Replacements in a minibinder against ribonuclease VapC

The target is ribonuclease VapC: MIAVDTSALMAIVLDEPEANFCIGALETEADLLISAGTVAEALIVSARRNVGGEMARLIDGLGFEIVSLTPASARRVAHAYEMWGKGVHPAGLNFGDCFAYEVAKEHACRLLFVGDDFTKTDIERVI

The starting minibinder is: MSAAIRFFIRRVREPGPPTAEDAEEAREIVRRYGRRLEESPESLSRLGRIAVRFSQSVVEEYRAQ

The predicted pose of the binder on its target:
């Protein structure tokens, strides 16, 4: 089981250099987990890049377990920002990053992401 | 199998009615993996099963045009 960040989905949709790594990780994992907050971010970001249809098809086709936002998870997302957030910690997580972080930590699973956004946190990276 | 997954991802990126080339690629994927999907789906990865089912749908979509 792995959790997935917006950065990995954008890499796939835009065919960025890391796309094949992300596709390979998605192929090897039996269960894919994503925060509803991350789904919302991915759809908004991709729409601004004129690839919203592509993103929607990818998310629907991959068959994620989408984790709902709850009053408890919202507090954990805010706590993630207090620990690692931009202006608070060198990890510099933004608002969207904190949804992916929360789901990965709450479910004790690795996170699939592209770039260095989570490397200064305690998140385990998908290889 | 990676050909099936690449075909699925390509169609995600490049939507629209399937072309004759799309249908031919989809038919080859169905030829290689369709029986396995039907009879032994657990022998395929989850994403592989999605990709093969997607290829089946492309064949049917093209035929209906």
């Amino acid at each position: 089981m792995i959790a997935v960040d917006t950065s990995a989905l954008m890499a796939i949709v835009l065919d960025e250099p890391e796309a094949n790594f992300c596709i390979g990780a998605l192929e090897t994992e039996a269960d894919l987990l994503i925060s509803a907050g991350t789904v919302a971010e991915a759809l908004i970001v991709s729409a601004r890049r004129n690839v919203g249809g592509e993103m929607a098809r990818l998310i629907d086709g991959l068959g994620f377990e989408i984790v709902s936002l709850t009053p408890a998870s919202a507090r954990r997302v805010a706590h993630a920002y207090e620990m690692w957030g931009k202006g608070v910690h060198p990890a510099g997580l933004n608002f969207g990053d904190c949804f992916a972080y929360e789901v990965a930590k709450e479910h004790a699973c690795r996170l699939l992401f592209v770039g260095d956004d989570f490397t200064k946190t305690d998140i385990e990276r998908v290889i | 199998m990676s050909a099936a997954i690449r075909f699925f991802i390509r169609r995600v990126r490049e939507p629209g009615p399937p072309t004759a080339e799309d249908a031919e690629e989809a038919r080859e994927i169905v030829r290689r993996y369709g029986r396995r999907l039907e009879e032994s789906p657990e022998s395929l990865s989850r994403l592989g099963r999605i990709a093969v089912r997607f290829s089946q749908s492309v064949v049917e979509e093209y035929r209906a045009q």

Every structure and binding effect described here is a computational prediction rather than a measurement.

1. What does V12K do to the starting design? Prediction: it severely impairs binding. Val12, in the binder's first helix, rests against the target's Glu54, Arg57 and Leu58, and its backbone forms a hydrogen bond with Arg57. With lysine there, the binder has no reliable placement on the target. A long, positive side chain probably fits poorly beside Leu58 and the equally positive Arg57, even with Glu54 nearby. The starting design remains the running best.

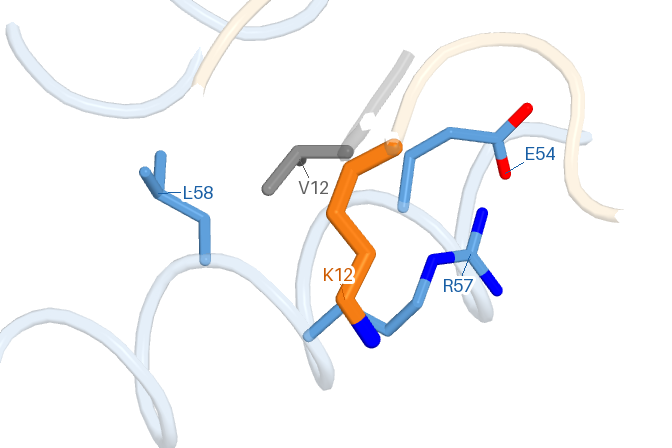
V12K, laid onto the earlier pose, with the old side chain in gray, the new one in orange and target residues Glu54, Arg57 and Leu58 in blue. Only one of the repeated predictions is pictured each time, with dashes for its possible hydrogen bonds; the text follows the consensus of the predictions, so the two can differ.

2. How does R13F fare, one position along? Prediction: binding is greatly impaired. The binder's Arg13 lies against the target's Asp15, makes a salt bridge with it and donates a hydrogen bond to the backbone of target Ile12. Phenylalanine has neither a charge nor a side-chain donor, which may be why this mutant yields no convincing complex. Arg13 stays.

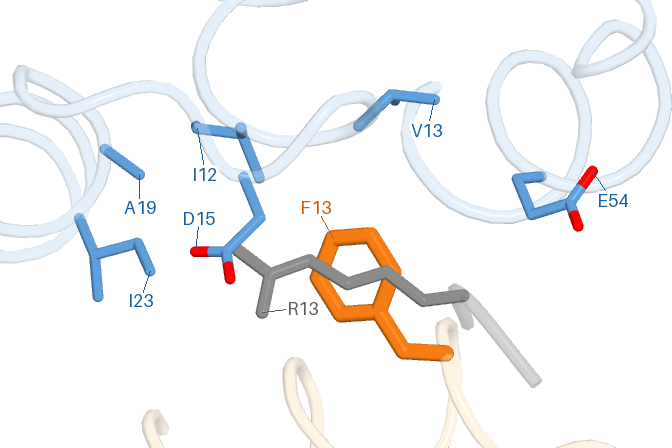
R13F among target residues including Ile12, Val13 and Asp15.

3. What happens with I9T? Prediction: the replacement impairs binding sharply. Ile9, also in the binder's first helix, makes hydrophobic contact with the target's Ile12 and Ile23. Threonine is similarly branched but shorter, and it carries a hydroxyl that is costly to bury. The mutant's position on the target is uncertain, so a mismatch with this greasy patch can only be inferred. Isoleucine is kept.

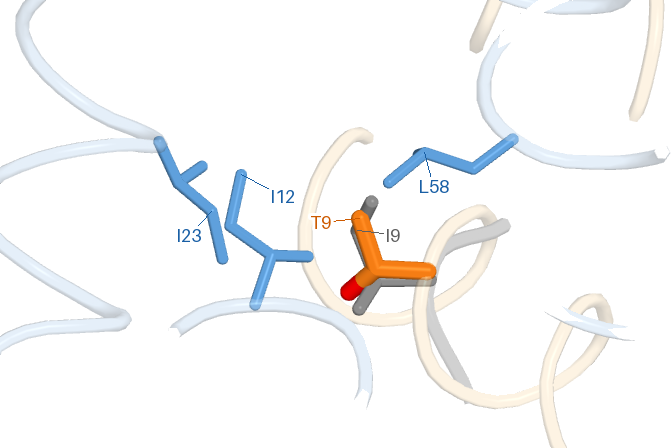
I9T beside the target's Ile12, Ile23 and Leu58.

4. What is the effect of R13H? Prediction: it strongly impairs binding. Histidine can form hydrogen bonds, but it is shorter than arginine and mostly uncharged at neutral pH. It seems unable to reproduce the links from binder Arg13 to the target's Asp15 and Ile12 backbone, and no dependable bound structure emerges. The mutant is set aside.

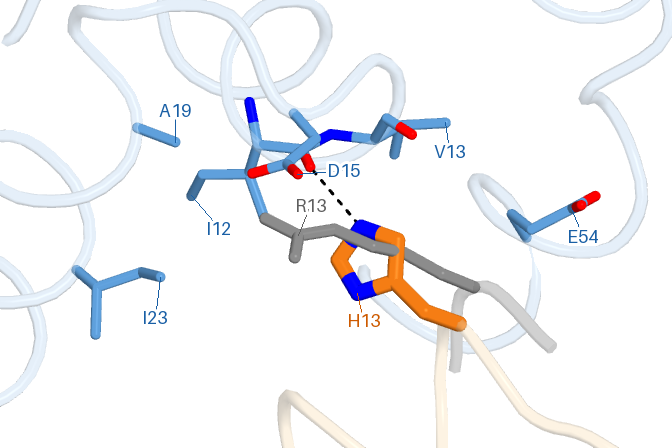
R13H with nearby target residues, including Ile12, Asp15 and Ala19.

5. And R13W? Prediction: binding is again heavily impaired. Tryptophan offers a broad surface and a ring NH, yet the binder cannot be placed with any certainty. Like phenylalanine and histidine, it lacks arginine's flexible reach and steady positive charge, which suggests that bulk is no substitute for pairing with the target's Asp15. The starting design is still the running best.

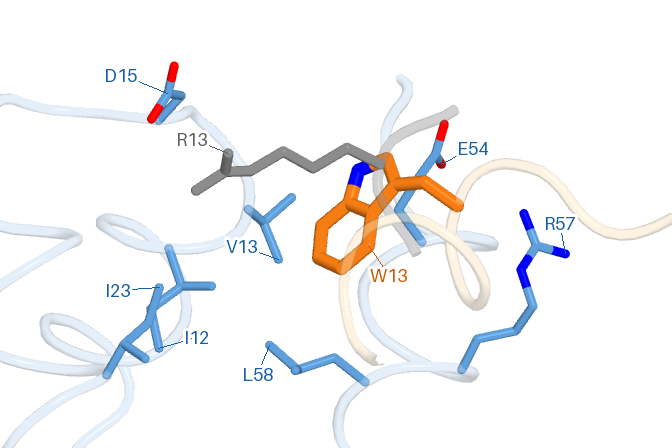
R13W amid target residues including Ile12, Asp15, Glu54 and Arg57.

6. What follows from R11E? Prediction: this charge reversal impairs binding. Arg11, in the binder's first helix, only grazes the target's Arg57, and glutamate does the same. Although a negative charge near Arg57 might look attractive, no salt bridge appears, and the contacts do not explain the decline. Arg11 is retained.

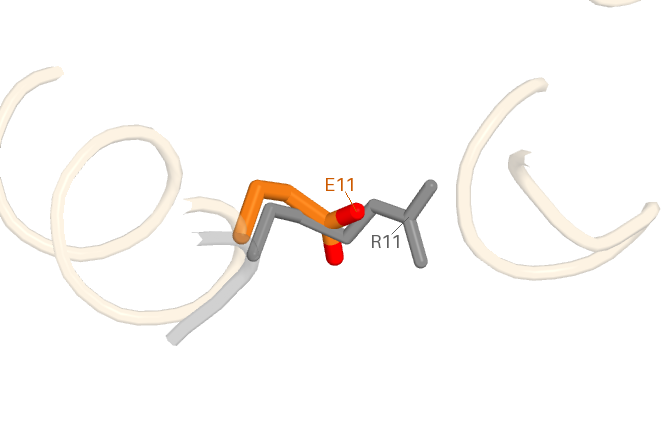
R11E on the binder, with no target residue close enough to be drawn.

7. What does L47R do in the binder's third helix? Prediction: it improves binding. Leucine leans on the target's Leu26 and Glu27, whereas arginine hydrogen-bonds to the target backbone at Leu26, Glu29 and Leu62 and lies against Leu32 and Gly63. Its long side chain, tipped with hydrogen-bond donors, appears well suited to reaching backbone carbonyls.

   The binder also shifts on the target. Its Arg6 gains a salt bridge with target Glu27, and its Phe8 meets target Leu58. In exchange, binder Ile9 leaves target Ile12, and binder Val12 and Arg46 lose their hydrogen bonds to target Arg57 and Leu62, respectively. The L47R mutant becomes the running best.

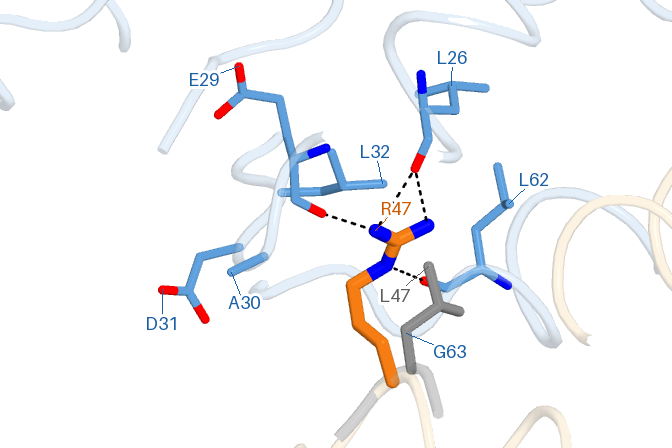
L47R, with the old binder laid onto the new pose, near target residues including Leu26, Glu29, Leu32 and Leu62.

8. How does I5S compare with the new running best? Prediction: it impairs binding by a wide margin. Ile5, early in the binder's first helix, sits against the target's Glu27, which the much smaller serine hardly reaches. Binder Arg47 also loses its hydrogen bond to the backbone of target Leu62. Position 5 probably needs nonpolar bulk to seat the helix, and serine is not carried forward.

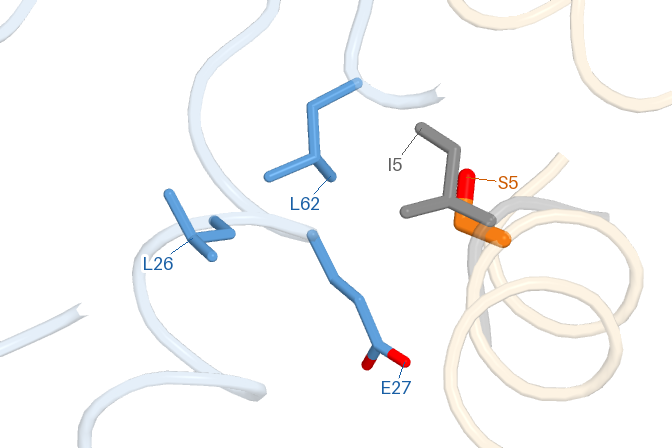
I5S facing the target's Leu26, Glu27 and Leu62.

9. What comes of F8Y, which adds a hydroxyl to a first-helix ring? Prediction: binding is severely impaired. The binder's Phe8 covers the target's Leu58, Gly61 and Leu62, where glycine's lack of a side chain leaves room for a ring. Tyrosine keeps Gly61 and gains a hydrogen bond to the backbone of target Arg57, but gives up the leucines. The new bond apparently cannot repay the lost hydrophobic contact. Phe8 stays.

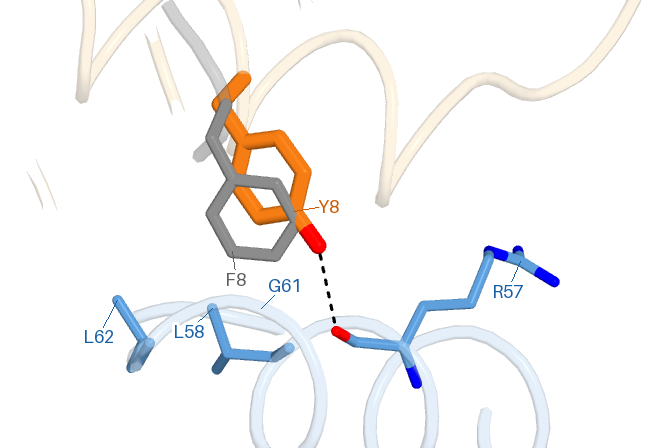
F8Y over target residues Arg57, Leu58, Gly61 and Leu62.

10. Where does R47W leave the design? Prediction: with greatly impaired binding. Tryptophan touches the target's Leu32 and Leu62 but makes none of arginine's hydrogen bonds to the target backbone. Some starting contacts return, such as binder Ile9 with target Ile12, while binder Arg46 loses a hydrogen bond to the backbone of target Phe64. A rigid, bulky ring seems a poor match for this site, so Arg47 remains.

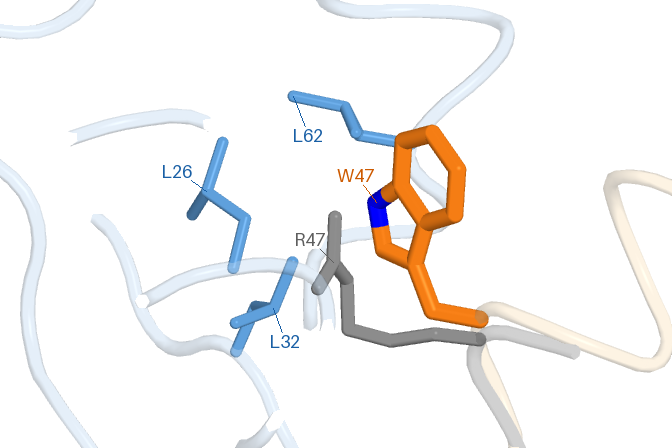
R47W, with the old binder laid onto the new pose, beside target Leu26, Leu32 and Leu62.

11. What difference does R6K make? Prediction: it impairs binding drastically. Arg6, in the binder's first helix, forms a salt bridge with the target's Glu27. Lysine has the same charge, yet loses that pairing and merely brushes target Ile23. The hydrogen bond from binder Arg47 to target Leu62 goes too. Arginine's extra reach and broad tip likely matter here, and it is kept.

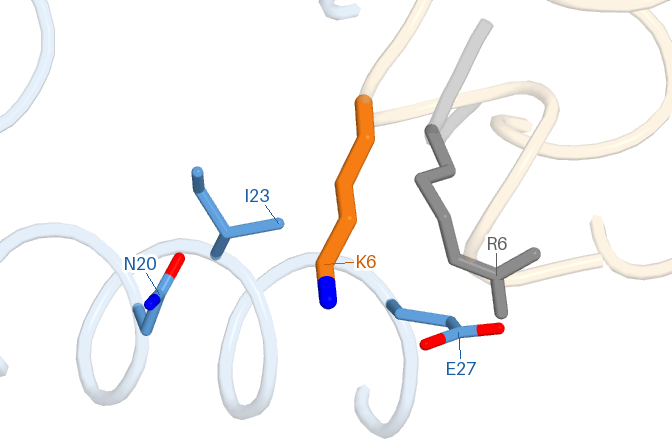
R6K near the target's Asn20, Ile23 and Glu27.

12. How does the third helix respond to R46Q? Prediction: the replacement impairs binding. The binder's Arg46 lies along a target loop, hydrogen-bonding to the backbone of Gly63 and Phe64. Glutamine makes only glancing contact with Gly63, presumably because it is too short to take over those bonds. Gains elsewhere, including binder Arg13 meeting target Val13, do not appear to compensate. The running best is unchanged.

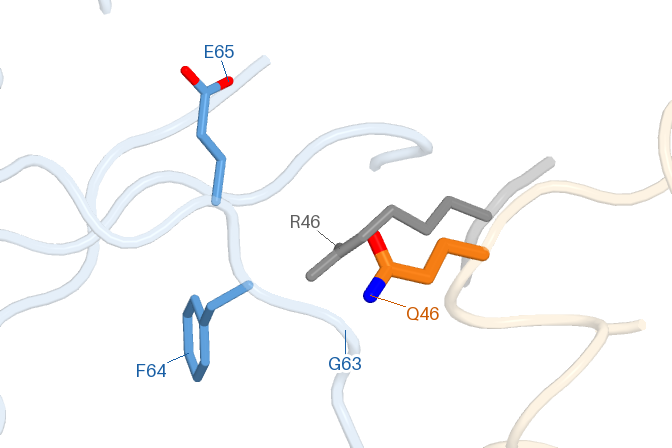
R46Q alongside target residues Gly63, Phe64 and Glu65.

13. What about I9K? Prediction: binding is strongly impaired. In the running best, binder Ile9 nestles against the target's Ile23 and Leu62. Lysine would bring a charge into these nonpolar surroundings, and the mutant has no trustworthy bound arrangement. Together with the threonine result, this suggests that position 9 needs a hydrophobic side chain. Ile9 stays.

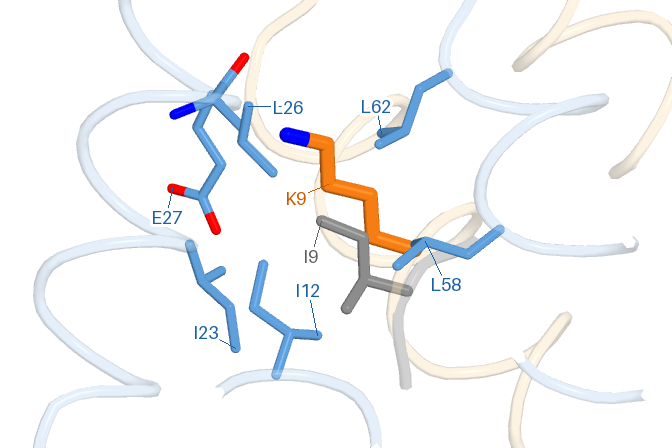
I9K, laid onto the earlier pose, among target residues including Ile12, Ile23 and Leu62.

14. What does F8W change? Prediction: it impairs binding sharply. Tryptophan touches the same target residues as phenylalanine, namely Leu58, Gly61 and Leu62, so its own contacts do not explain the result. Elsewhere, binder Ile9 parts from target Leu62 and binder Arg46 loses its bond to target Phe64, although other contacts form. Since tyrosine also fares badly, the site may not readily accept a ring larger than phenylalanine's. Phe8 is retained.

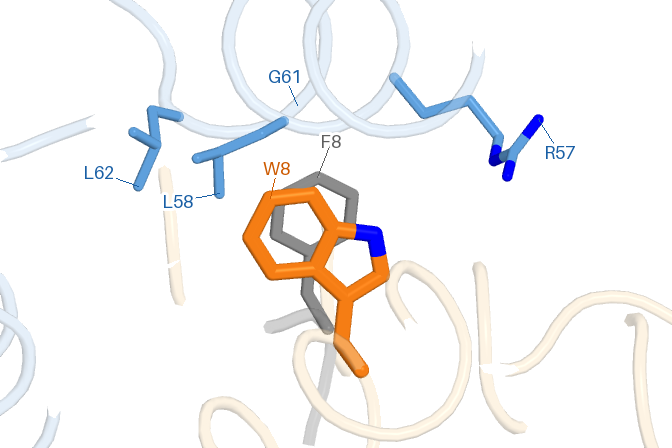
F8W against the target's Arg57, Leu58, Gly61 and Leu62.

15. What is the result of A51Q? Prediction: binding improves. Ala51, in the binder's third helix, has no consistent contact with the target, while glutamine reaches across to hydrogen-bond with the backbone of target Gly61. That added bond is a plausible source of the gain, though the first helix adjusts as well. Binder Ile5 moves from target Glu27 to Leu26 and Leu62, binder Arg6 meets target Ile23, and binder Phe8 and Ile9 release target Leu62. The running best is now L47R+A51Q.

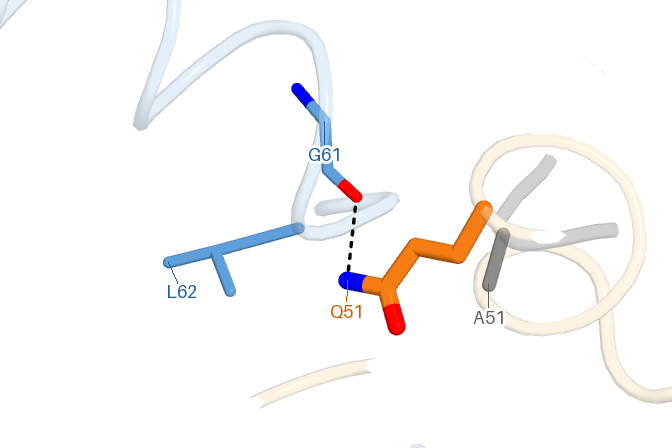
A51Q next to target residues Gly61 and Leu62.

16. How does E60A fare? Prediction: binding is essentially unchanged. Position 60 lies near the end of the binder's third helix, and neither glutamate nor alanine there engages the target in a lasting way. Removing the charge therefore seems to matter little at the interface. The replacement is not carried forward.

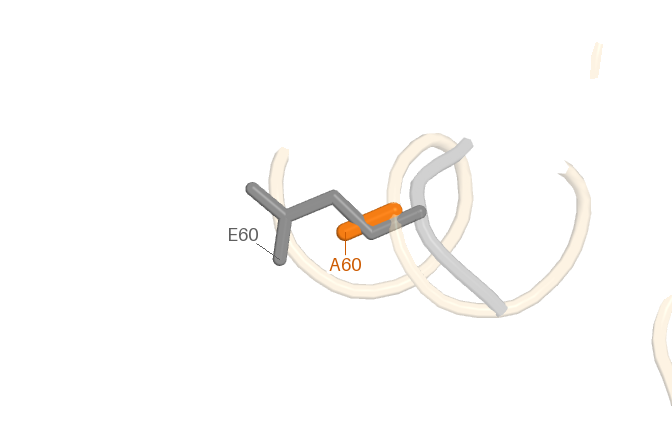
E60A on the binder, with no target residue near enough to show.

17. What happens when I5L swaps one isomer for another? Prediction: the mutant shows improved binding. In the running best, binder Ile5 contacts the target's Leu26 and Leu62, whereas leucine contacts Leu26 and Glu27. This exchange alone does not make the benefit obvious. Leucine preserves the nonpolar bulk that serine lacks, and its shape or greater preference for helices may give it the advantage over isoleucine. I5L+L47R+A51Q becomes the running best.

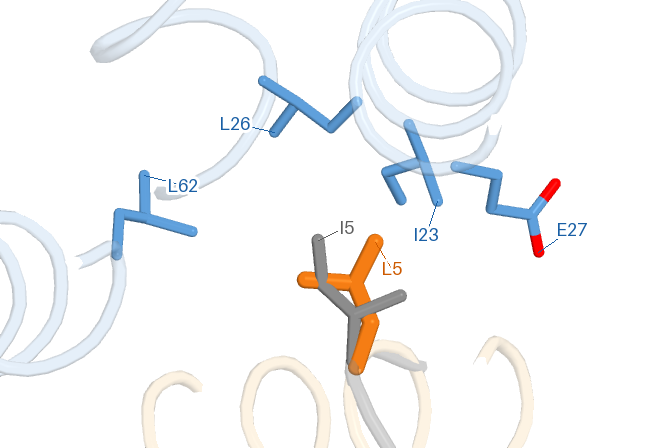
I5L with the target's Ile23, Leu26, Glu27 and Leu62.

18. What does R47L, a return to the starting residue, do in this setting? Prediction: it impairs binding. Leucine rests on the target's Leu26 and Leu62 but cannot supply arginine's hydrogen bonds to the backbone of Leu26 and Glu29. New hydrogen bonds from binder Arg6 to target Asn20 and from binder Arg46 to target Gly63 apparently fall short of replacing them. Arginine stays, in agreement with the earlier comparison of these residues.

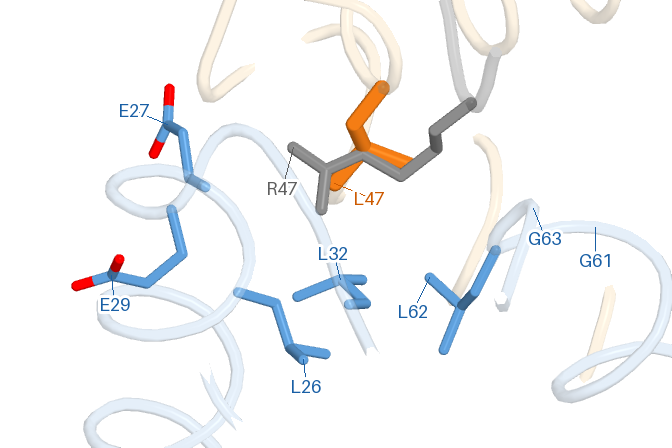
R47L surrounded by target residues including Leu26, Glu29 and Leu62.

19. How does R47K compare? Prediction: binding is impaired. Like arginine, lysine hydrogen-bonds to the target backbone at Leu26 and Glu29 and touches Leu62. It loses contact with target Ala30, which binder Ser45 picks up. Such similar contacts leave the difference largely unexplained, although arginine's flat, wide tip may hold the carbonyls with better geometry. Arg47 is kept.

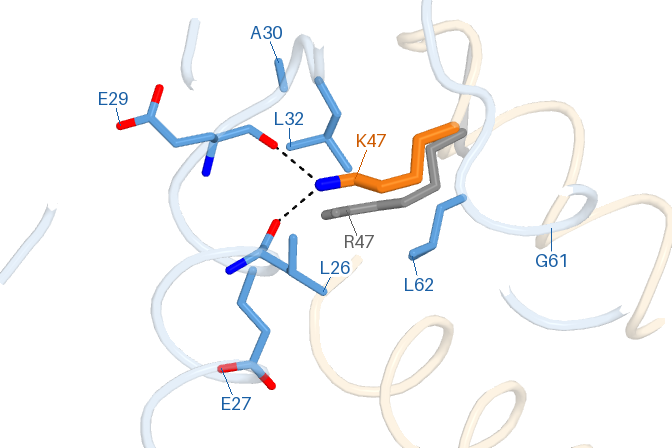
R47K near target residues including Leu26, Glu29, Ala30 and Leu62.

The best design overall is I5L+L47R+A51Q, which has a confidently modelled interface and is predicted to bind far better than the start. Its sequence is: MSAALRFFIRRVREPGPPTAEDAEEAREIVRRYGRRLEESPESLSRRGRIQVRFSQSVVEEYRAQ

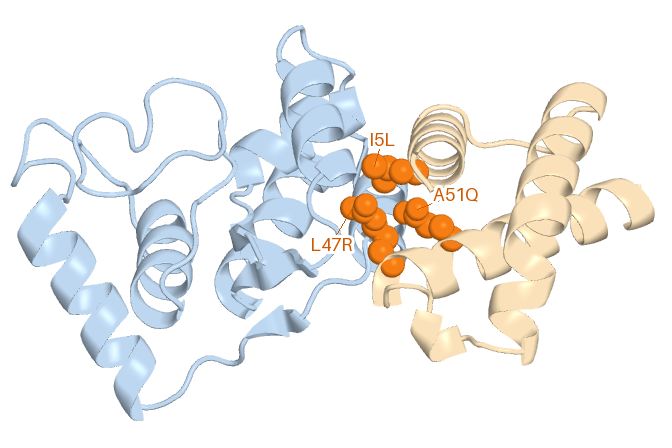
The whole final complex, with the target in pale blue, the binder in pale orange and the side chains of I5L+L47R+A51Q as orange spheres.

So what does VapC want from a binder? On the binder's first helix, the predictions favor hydrophobic side chains of closely matched size. Leu5 meets target Leu26 and Glu27, Phe8 covers target Leu58 and Gly61, Ile9 sits on target Ile12 and Ile23, and Val12 fits against target Glu54, Arg57 and Leu58. Arginines flank this strip, with binder Arg6 pairing with target Glu27 and binder Arg13 holding target Asp15 and the Ile12 backbone.

On the third helix, the predictions favor long hydrogen-bond donors that reach the target's backbone: binder Arg46 to target Phe64, binder Arg47 to target Leu26 and Glu29, and binder Gln51 to target Gly61.

They disfavor polar or charged replacements at binder positions 5, 9 and 12, larger rings at 8, aromatic residues at 13 and 47, glutamate at 11 and glutamine at 46. Leucine falls short at 47, and even lysine is predicted to bind less well than arginine at 6 and 47, so preserving the charge alone does not appear to be enough.